Student: The target is a putative reverse transcriptase-like protein from a viral metagenome, possibly just one domain of it.

Target sequence: MIIYVDSSLREACYVPSGQEPTITPYPEPVTVNVGEYKAVILALEWAENRQLEEVEFLTDSQLVINQVSGKWQCKKAHLLPYRDKVRDILLRVSFIPNYTWSLDWIERGRNLAGKVLE

Starting nanobody, numbered sequentially along its chain: DVQLVESGGGVVQPGGSLRLSCVASGYDFSLLIMGWYRQAPGKEREKVAHIKVNGVTDYADSAKGRFTISRDESKNTVYLQMNSLRPEDTAAYYCRATSLETFLTYWGQGTLVTVSS

Backbone model:
């Protein structure tokens, strides 16, 4: 299953392929990078609660991909808890025998969740 | 970065066997979760099997009992042994790697398997 993920300053969106979008408003506006992280976390938690075994999460946030992968240092203290949560979920799931999850980059023009938000 | 090169595809009759190979390079193979995926014309790509770094395997229902995934650390290679092949196994077969350190995914270019008389 592919799950597209995007965020605005006011709401998260994730779109499982072939299913209806989920839109979750934030209680208060967020910064771009906090929004990108929150949307990924919401999608990861949704997939975990549904016990989905085969998931490819796609985001157009280069910052999330590069910080989670370790390619970029996460220097801003307020982003560290989000990055660590994403990494903790992905690592924990990687030890479940029948689960195969990944978090990969997709260009903005191909992100179905971005189209839902605009 | 991680490069994946598949081989071993071809044309085979129903009931036949093929062994696919995927050589990984440019990364520590001991940190790669390896898998085989396939895509038939007009269909979505689907998992066939994966093998974790500790050797734990999982198979799609369509592959159970017929296909065996294995890994050879000395050759940086993952294999798919396909037995009792059927026309519905006809697809492009792709090697996939996911890093335990980065969580990034890498794909090979694919090798074609055709099962027909």
């Amino acid at each position: 299953m592919i799950i597209y993920v995007d965020s605005s300053l006011r709401e998260a969106c994730y779109v499982p392929s072939g299913q209806e979008p989920t839109i979750t408003p934030y209680p208060e506006p967020v910064t771009v990078n906090v929004g990108e992280y929150k949307a990924v976390i919401l999608a990861l938690e949704w997939a975990e609660n549904r016990q989905l075994e085969e998931v490819e999460f796609l985001t157009d946030s280069q910052l999330v991909i590069n910080q989670v992968s370790g390619k970029w240092q996460c220097k801003k203290a307020h982003l560290l808890p989000y990055r660590d949560k994403v990494r903790d979920i992905l690592l924990r799931v990687s030890f479940i025998p029948n689960y195969t999850w990944s978090l990969d980059w997709i260009e903005r023009g191909r992100n179905l969740a971005g189209k839902v938000l605009e | 970065d991680v490069q994946l090169v598949e081989s071993g595809g071809g044309v085979v009759q129903p009931g036949g066997s093929l062994r696919l190979s995927c050589v990984a390079s440019g990364y520590d193979f001991s940190l790669l979760i390896m898998g085989w995926y396939r895509q038939a014309p007009g269909k979505e790509r689907e998992k066939v099997a994966h093998i974790k770094v500790n050797g734990v395997t999982d198979y799609a229902d369509s592959a159970k009992g017929r296909f065996t995934i294995s890994r050879d650390e000395s050759k940086n290679t993952v294999y798919l042994q396909m037995n009792s092949l059927r026309p519905e196994d006809t697809a492009a077969y792709y090697c996939r790697a996911t890093s335990l350190e980065t969580f990034l995914t890498y794909w090979g270019q694919g090798t074609l398997v055709t099962v027909s008389s």

Tutor: All the structures and binding effects here come from computation, and none from measurement.

Student: What happens with F29D in the binder's CDR1 together with E101D in CDR3?

Tutor: The mutant ranks higher and becomes the parent. Position 29 has no stable target contact either way. Binder E101 hydrogen-bonds through its backbone to target R87, whereas D101 only grazes target S69. Elsewhere, binder L32 and I33 settle against target S94 and T100, respectively, while some other contacts go. Nothing here clearly explains the gain, and neither change can be credited alone.

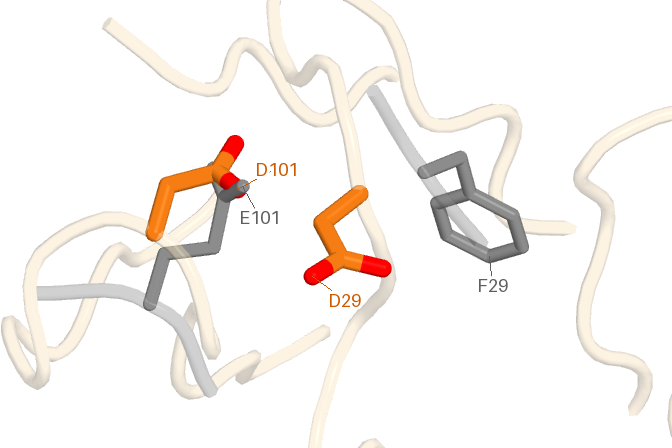
E101D and F29D, with no target residue near enough to draw; in the close-ups, old side chains are gray, new ones orange and target residues blue. Dashes in these pictures mark polar contacts in a single prediction; a bond that most other predictions lack is treated as absent in the text.

Student: And D58S, in CDR2?

Tutor: Its predicted effect is positive, so it is carried forward. The aspartate rests against N98 in a target loop. Serine keeps that contact and adds a hydrogen bond to N98, which suggests that a small, neutral hydroxyl is a better partner for this amide.

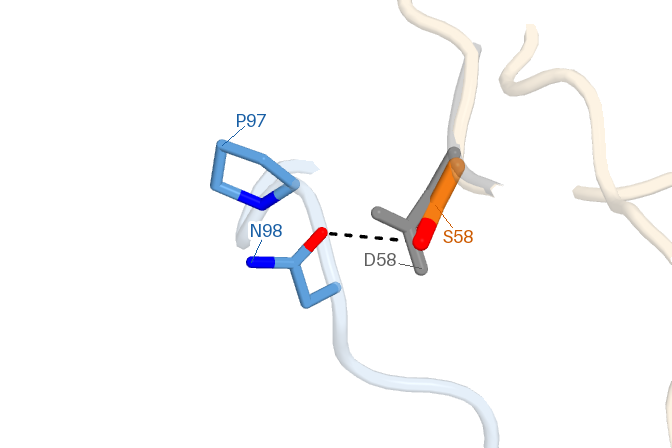
D58S beside target P97 and N98.

Student: How does L104W in CDR3 fare?

Tutor: It underperforms in silico, and the leucine stays. Binder L104 lies against S69 on a target helix, and tryptophan extends that contact to target I65 and K71. Touching more of the target doesn't help here, perhaps because a rigid ring is awkward to accommodate.

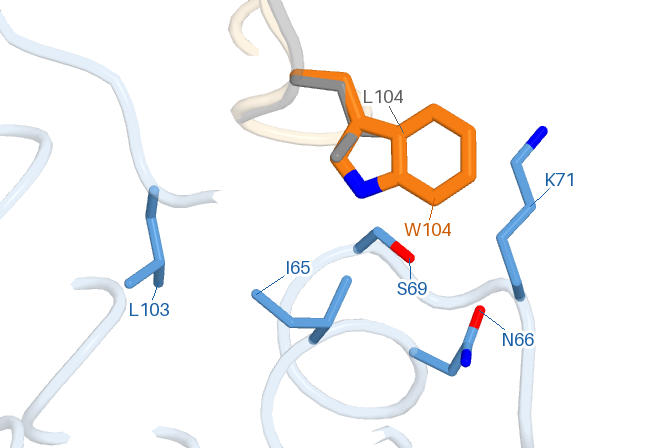
L104W with target I65, S69 and K71.

Student: What about T98Q, also in CDR3?

Tutor: That mutant ranks lower and is dropped. Threonine leans on W101 in a target strand. Glutamine does too, and adds a hydrogen bond to its backbone, but binder I33 loses contact with target T100. The longer side chain may gain its bond at the expense of the fit nearby.

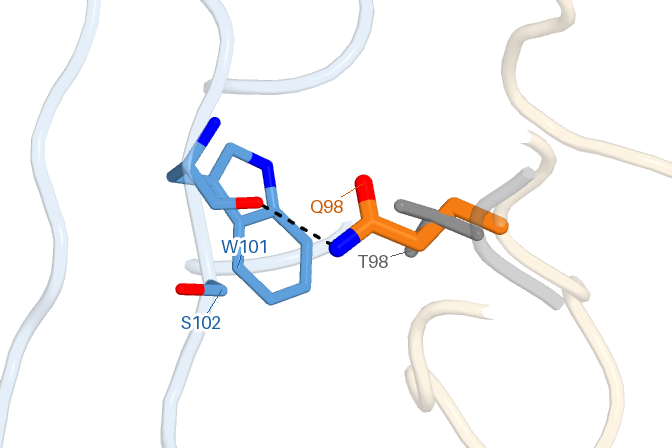
T98Q next to target W101 and S102.

Student: What does F103Y do in the same loop?

Tutor: The predicted effect is negative, so phenylalanine is kept. Binder F103 nestles among target V68, R87, L90, L91 and W101, a largely hydrophobic patch. Tyrosine keeps most of this but loses L91. Its hydroxyl is probably a poor match for such greasy surroundings.

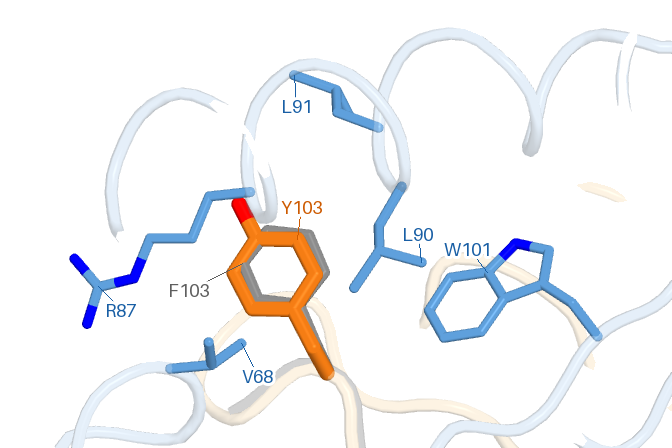
F103Y among target V68, R87, L90, L91 and W101.

Student: Suppose I33A in CDR1 is combined with S58D in CDR2?

Tutor: The pair ranks far lower and is discarded. Alanine gives up the isoleucine's contact with target T100, and aspartate only brushes target N98, without the serine's hydrogen bond. Binder H50 also loses target P97 and N98, and binder Y37 stops packing against target E54. Undoing D58S plausibly costs something, but the two changes' shares can't be separated.

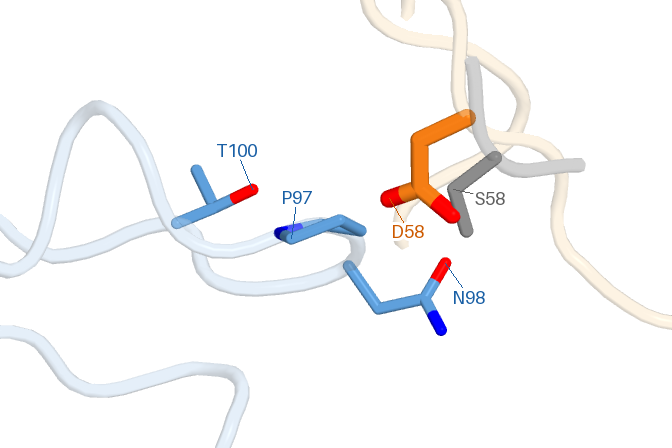
S58D near target P97, N98 and T100.

Student: How about L104P in CDR3?

Tutor: It underperforms by a wide margin in silico, leaving the parent as it is. Proline loses the leucine's contact with target S69 and only skims target K71, L103 and D104. Binder T102 comes off target S69 and binder F103 off target R87, although binder D29 gains a salt bridge to R87. Proline restricts the backbone, so it may be reshaping the loop.

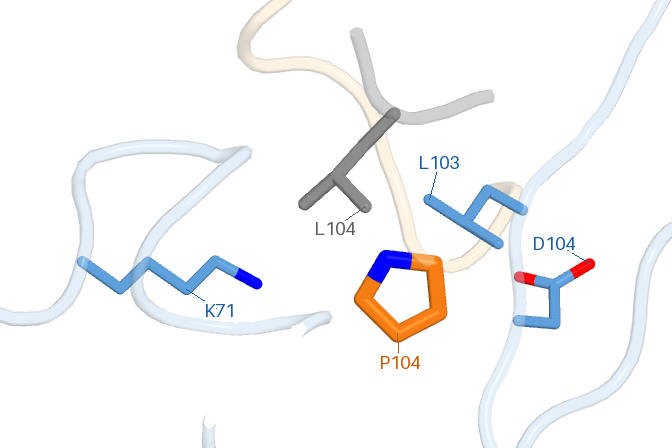
L104P with target K71, L103 and D104, the old binder laid onto the new pose.

Student: And R96L, at the base of CDR3?

Tutor: The predicted effect is strongly negative, and the change is not kept. Binder R96 hydrogen-bonds to the backbone of target W101, which a leucine side chain cannot do. The mutant has no reliably predicted binding arrangement, so its contacts can't be read, but the arginine may be an anchor.

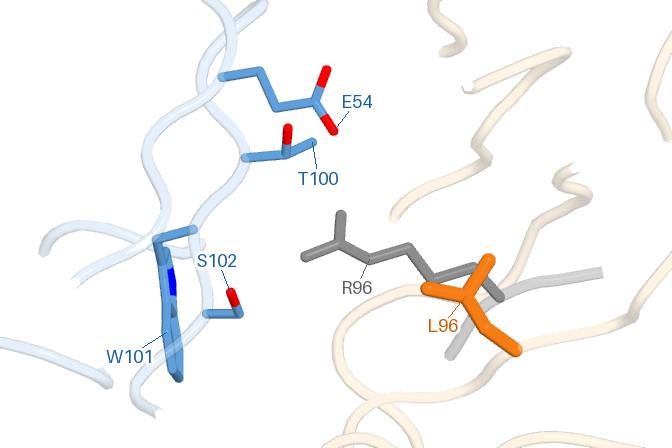
R96L with target E54, T100, W101 and S102.

Student: What comes of L104F?

Tutor: This one ranks far below the parent and is set aside. Like tryptophan, phenylalanine touches target I65 and K71 as well as the leucine's partner, S69. Aromatic rings seem unwelcome here, though the contacts don't explain why the smaller ring does more harm.

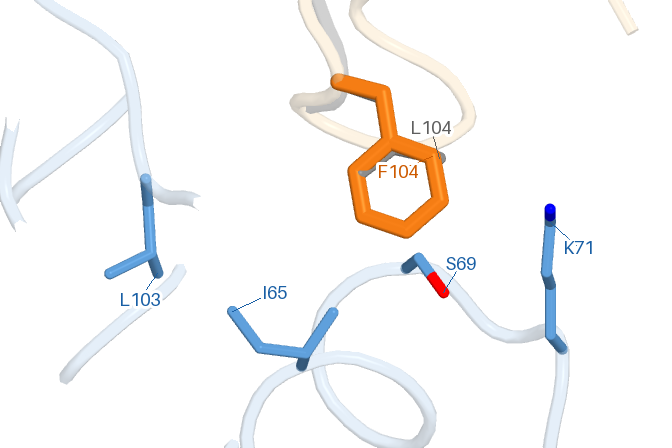
L104F beside target I65, S69 and K71.

Student: What if binder position 96 takes a polar residue, with R96N?

Tutor: That underperforms badly in silico, so arginine remains. The bond to the backbone of target W101 disappears, and asparagine finds no lasting contact. Taken with R96L, this suggests that the position needs arginine's reach or charge, and that polarity alone is not enough.

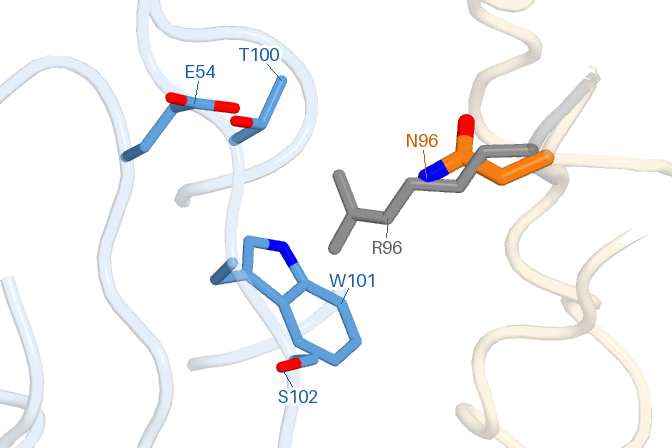
R96N with target E54, T100, W101 and S102.

Student: And K52R in CDR2 along with R96N?

Tutor: The mutant ranks much lower, and neither change is adopted. Binder K52 hydrogen-bonds to the backbone of target S94, I96 and Y99. Arginine preserves those bonds but no longer packs against S94, while binder H50 and V56 lose their hold on target P97. Binder N96 again lacks a steady partner. Since R96N is very costly alone, this says little about K52R, except that it offers no rescue.

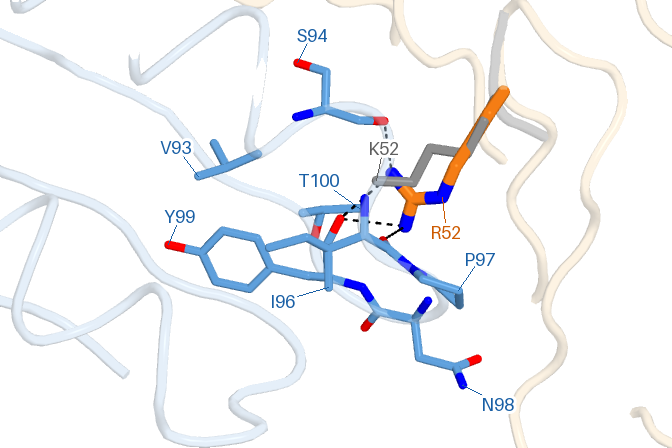
K52R by target S94, I96, P97 and Y99.

Student: How do F103V and T105K fare together in CDR3?

Tutor: Their predicted effect is sharply negative, so the parent stands. Binder F103 covers the hydrophobic patch around target L90, L91 and W101, whereas binder T105 only grazes target W101 and S102. With both replaced, no dependable placement is predicted. Valine may be too small for the patch, but the lysine could also contribute.

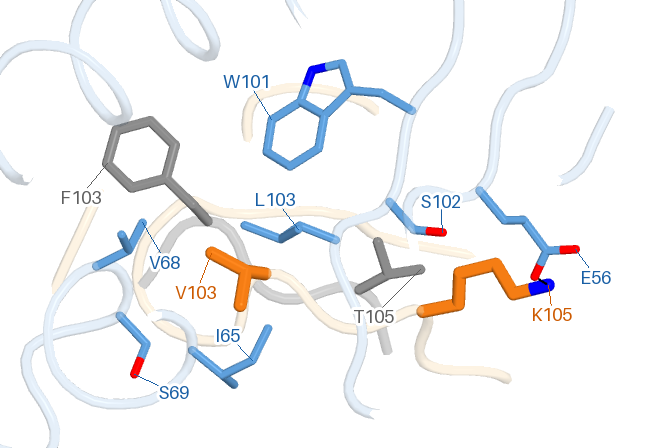
F103V and T105K with target V68, S69, W101 and S102.

Student: What does L32I do in CDR1?

Tutor: It ranks about level with the parent and isn't carried forward. Isoleucine loses the leucine's contact with target S94, but binder I33 trades target T100 for S94, and binder L100 gains target L91 and S94. The neighbors appear to compensate.

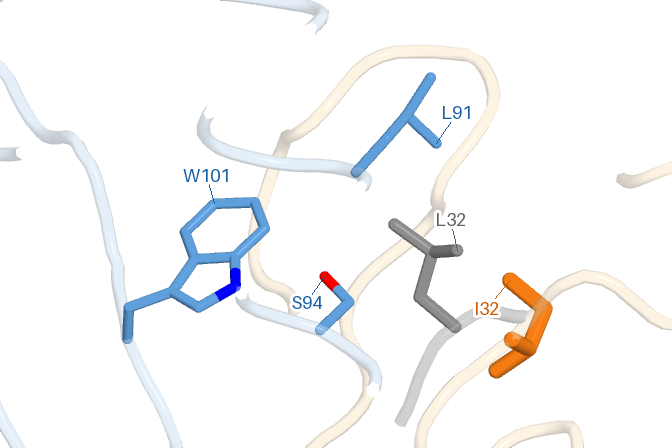
L32I near target L91, S94 and W101.

Student: And next door, I33N?

Tutor: It outperforms the parent in silico and takes its place. Isoleucine rests on target T100, whereas asparagine hydrogen-bonds to the backbone of target S94. Binder L32 lets go of S94, but binder L100 gains target L91, and framework K47 bonds to the backbone of target E53 and N98. An amide probably suits the backbone groups available where this target helix ends.

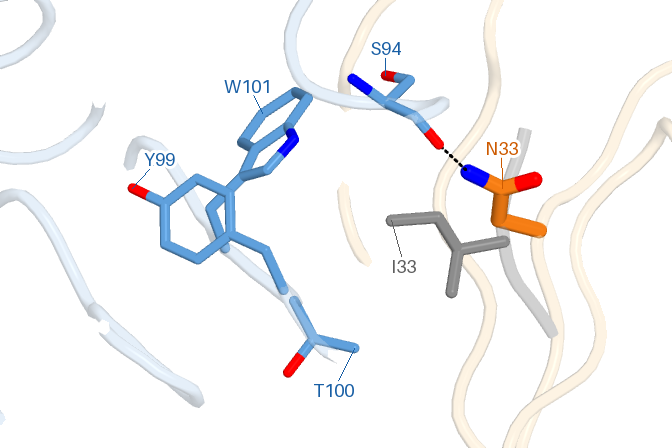
I33N with target S94, Y99, T100 and W101.

Student: What is the result of F103E in CDR3?

Tutor: It ranks far lower and is dropped. Glutamate abandons the phenylalanine's patch of target R87, L90, L91 and W101 for a salt bridge with target K71. The binder shifts, and its framework Y37 and K47 lose contacts too. A charge pair seems a poor substitute for burying a nonpolar ring.

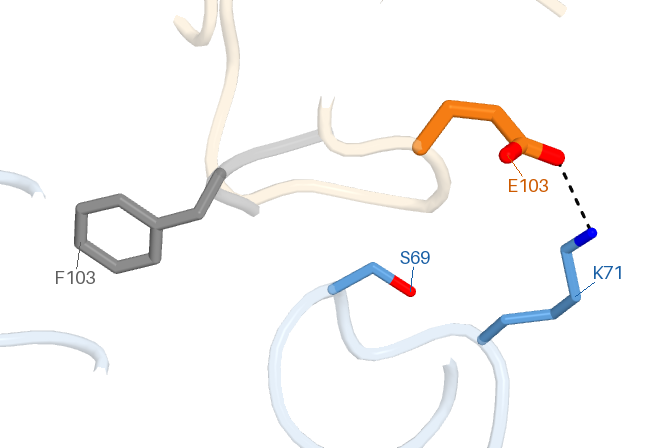
F103E with target S69 and K71, the old binder laid onto the new pose.

Student: And L100V, in the same loop?

Tutor: The predicted effect is heavily negative, so leucine is retained. Binder L100 lies across target L91, S94 and F95, while valine scarcely reaches L91. The backbone bonds from binder N33 to target S94 and from binder K47 to target E53 also go. Leucine's extra length is likely needed to span this helical surface.

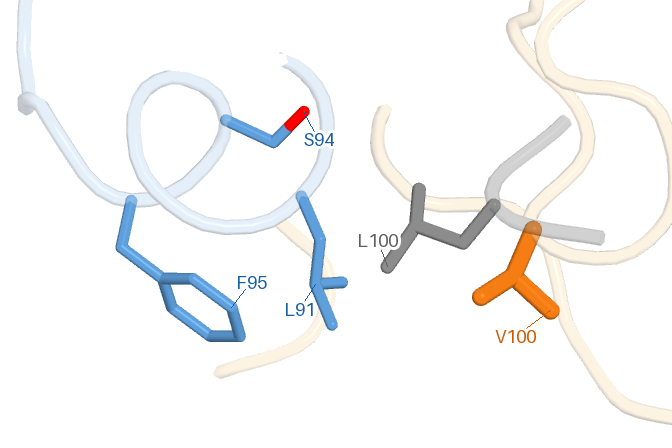
L100V against target L91, S94 and F95.

Student: How does L104K compare?

Tutor: Its predicted effect is roughly neutral, and the parent is unchanged. Lysine rests against target S69 just as leucine does. The position apparently tolerates a flexible chain, even a charged one, more readily than an aromatic ring or proline.

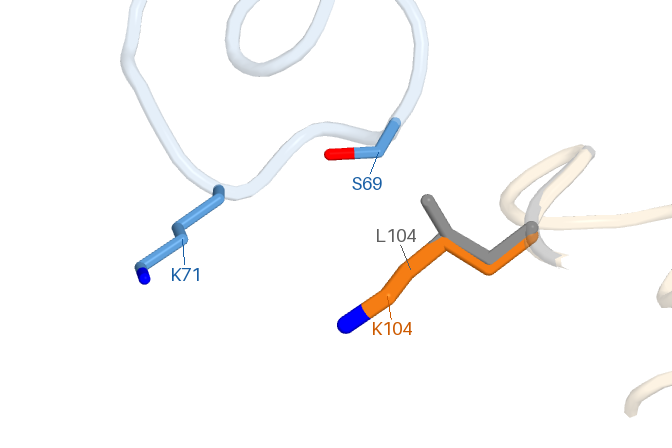
L104K beside target S69 and K71.

Student: What about D28T in CDR1 with S99D in CDR3?

Tutor: The mutant underperforms in silico and is not kept. Neither position has a steady target contact before or after. Yet binder N33 loses its bond to target S94, binder K47 its bond to target E53, and binder L100 its contact with target L91. The effect may be indirect, through loop shape, and can't be assigned to either change.

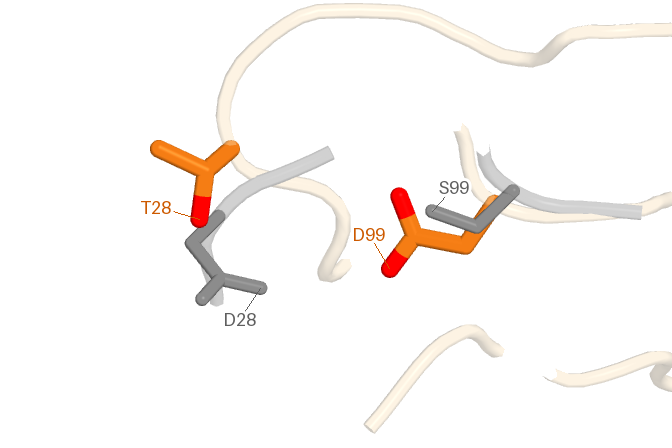
D28T and S99D, with no target residue close enough to draw.

Student: And V56I, in CDR2?

Tutor: It ranks about the same, so valine stays. Both side chains sit against target P97, and the extra carbon appears to add nothing useful.

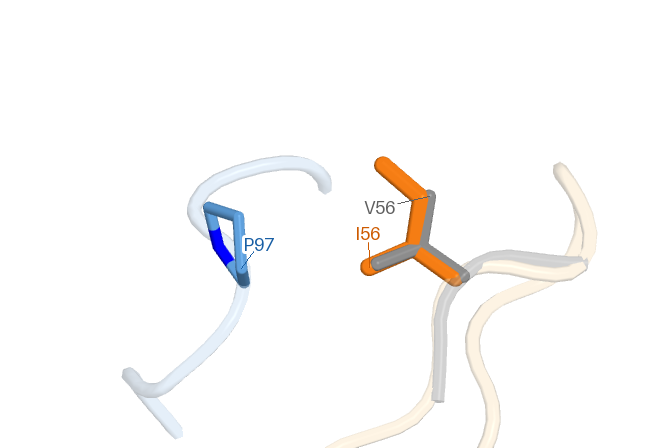
V56I next to target P97.

Student: Which design is best overall?

Tutor: The one carrying F29D, I33N, D58S and E101D. It ranks far higher than the start, and its interface is predicted with confidence.

Its sequence is: DVQLVESGGGVVQPGGSLRLSCVASGYDDSLLNMGWYRQAPGKEREKVAHIKVNGVTSYADSAKGRFTISRDESKNTVYLQMNSLRPEDTAAYYCRATSLDTFLTYWGQGTLVTVSS

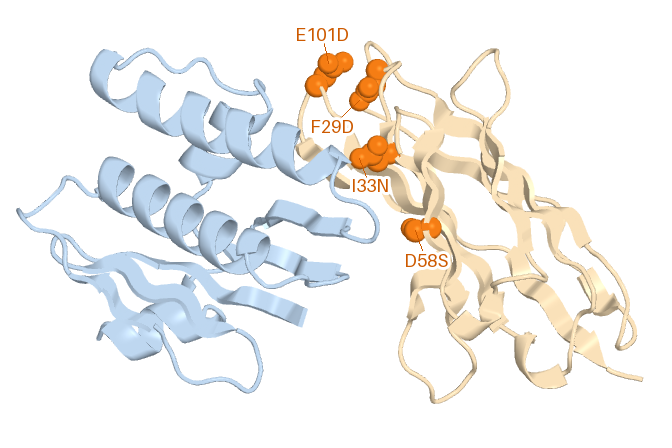
The final complex, with the target pale blue, the binder pale orange and side chains that differ from the start as orange spheres.

Student: So what does this target want from a binder?

Tutor: The predictions favor well-fitted nonpolar side chains on its helices: phenylalanine at binder position 103, against target R87, L90, L91 and W101, and leucine at 100, across target L91, S94 and F95.

Around these, they favor hydrogen bonds, especially to target backbone. Binder R96 reaches target W101, and binder N33 reaches target S94. Binder K52 bonds to target S94, I96 and Y99, and framework K47 to target E53 and N98, though neither lysine is varied alone. A serine at binder 58 suits the target's N98.

There is some freedom elsewhere in the binder, with leucine or isoleucine at 32, valine or isoleucine at 56, and leucine or lysine at 104. The predictions argue against polar groups at 103, shorter side chains at 96 or 100, glutamine at 98, aspartate at 58, and aromatics or proline at 104. An added contact is not enough by itself, particularly when existing ones are lost with it.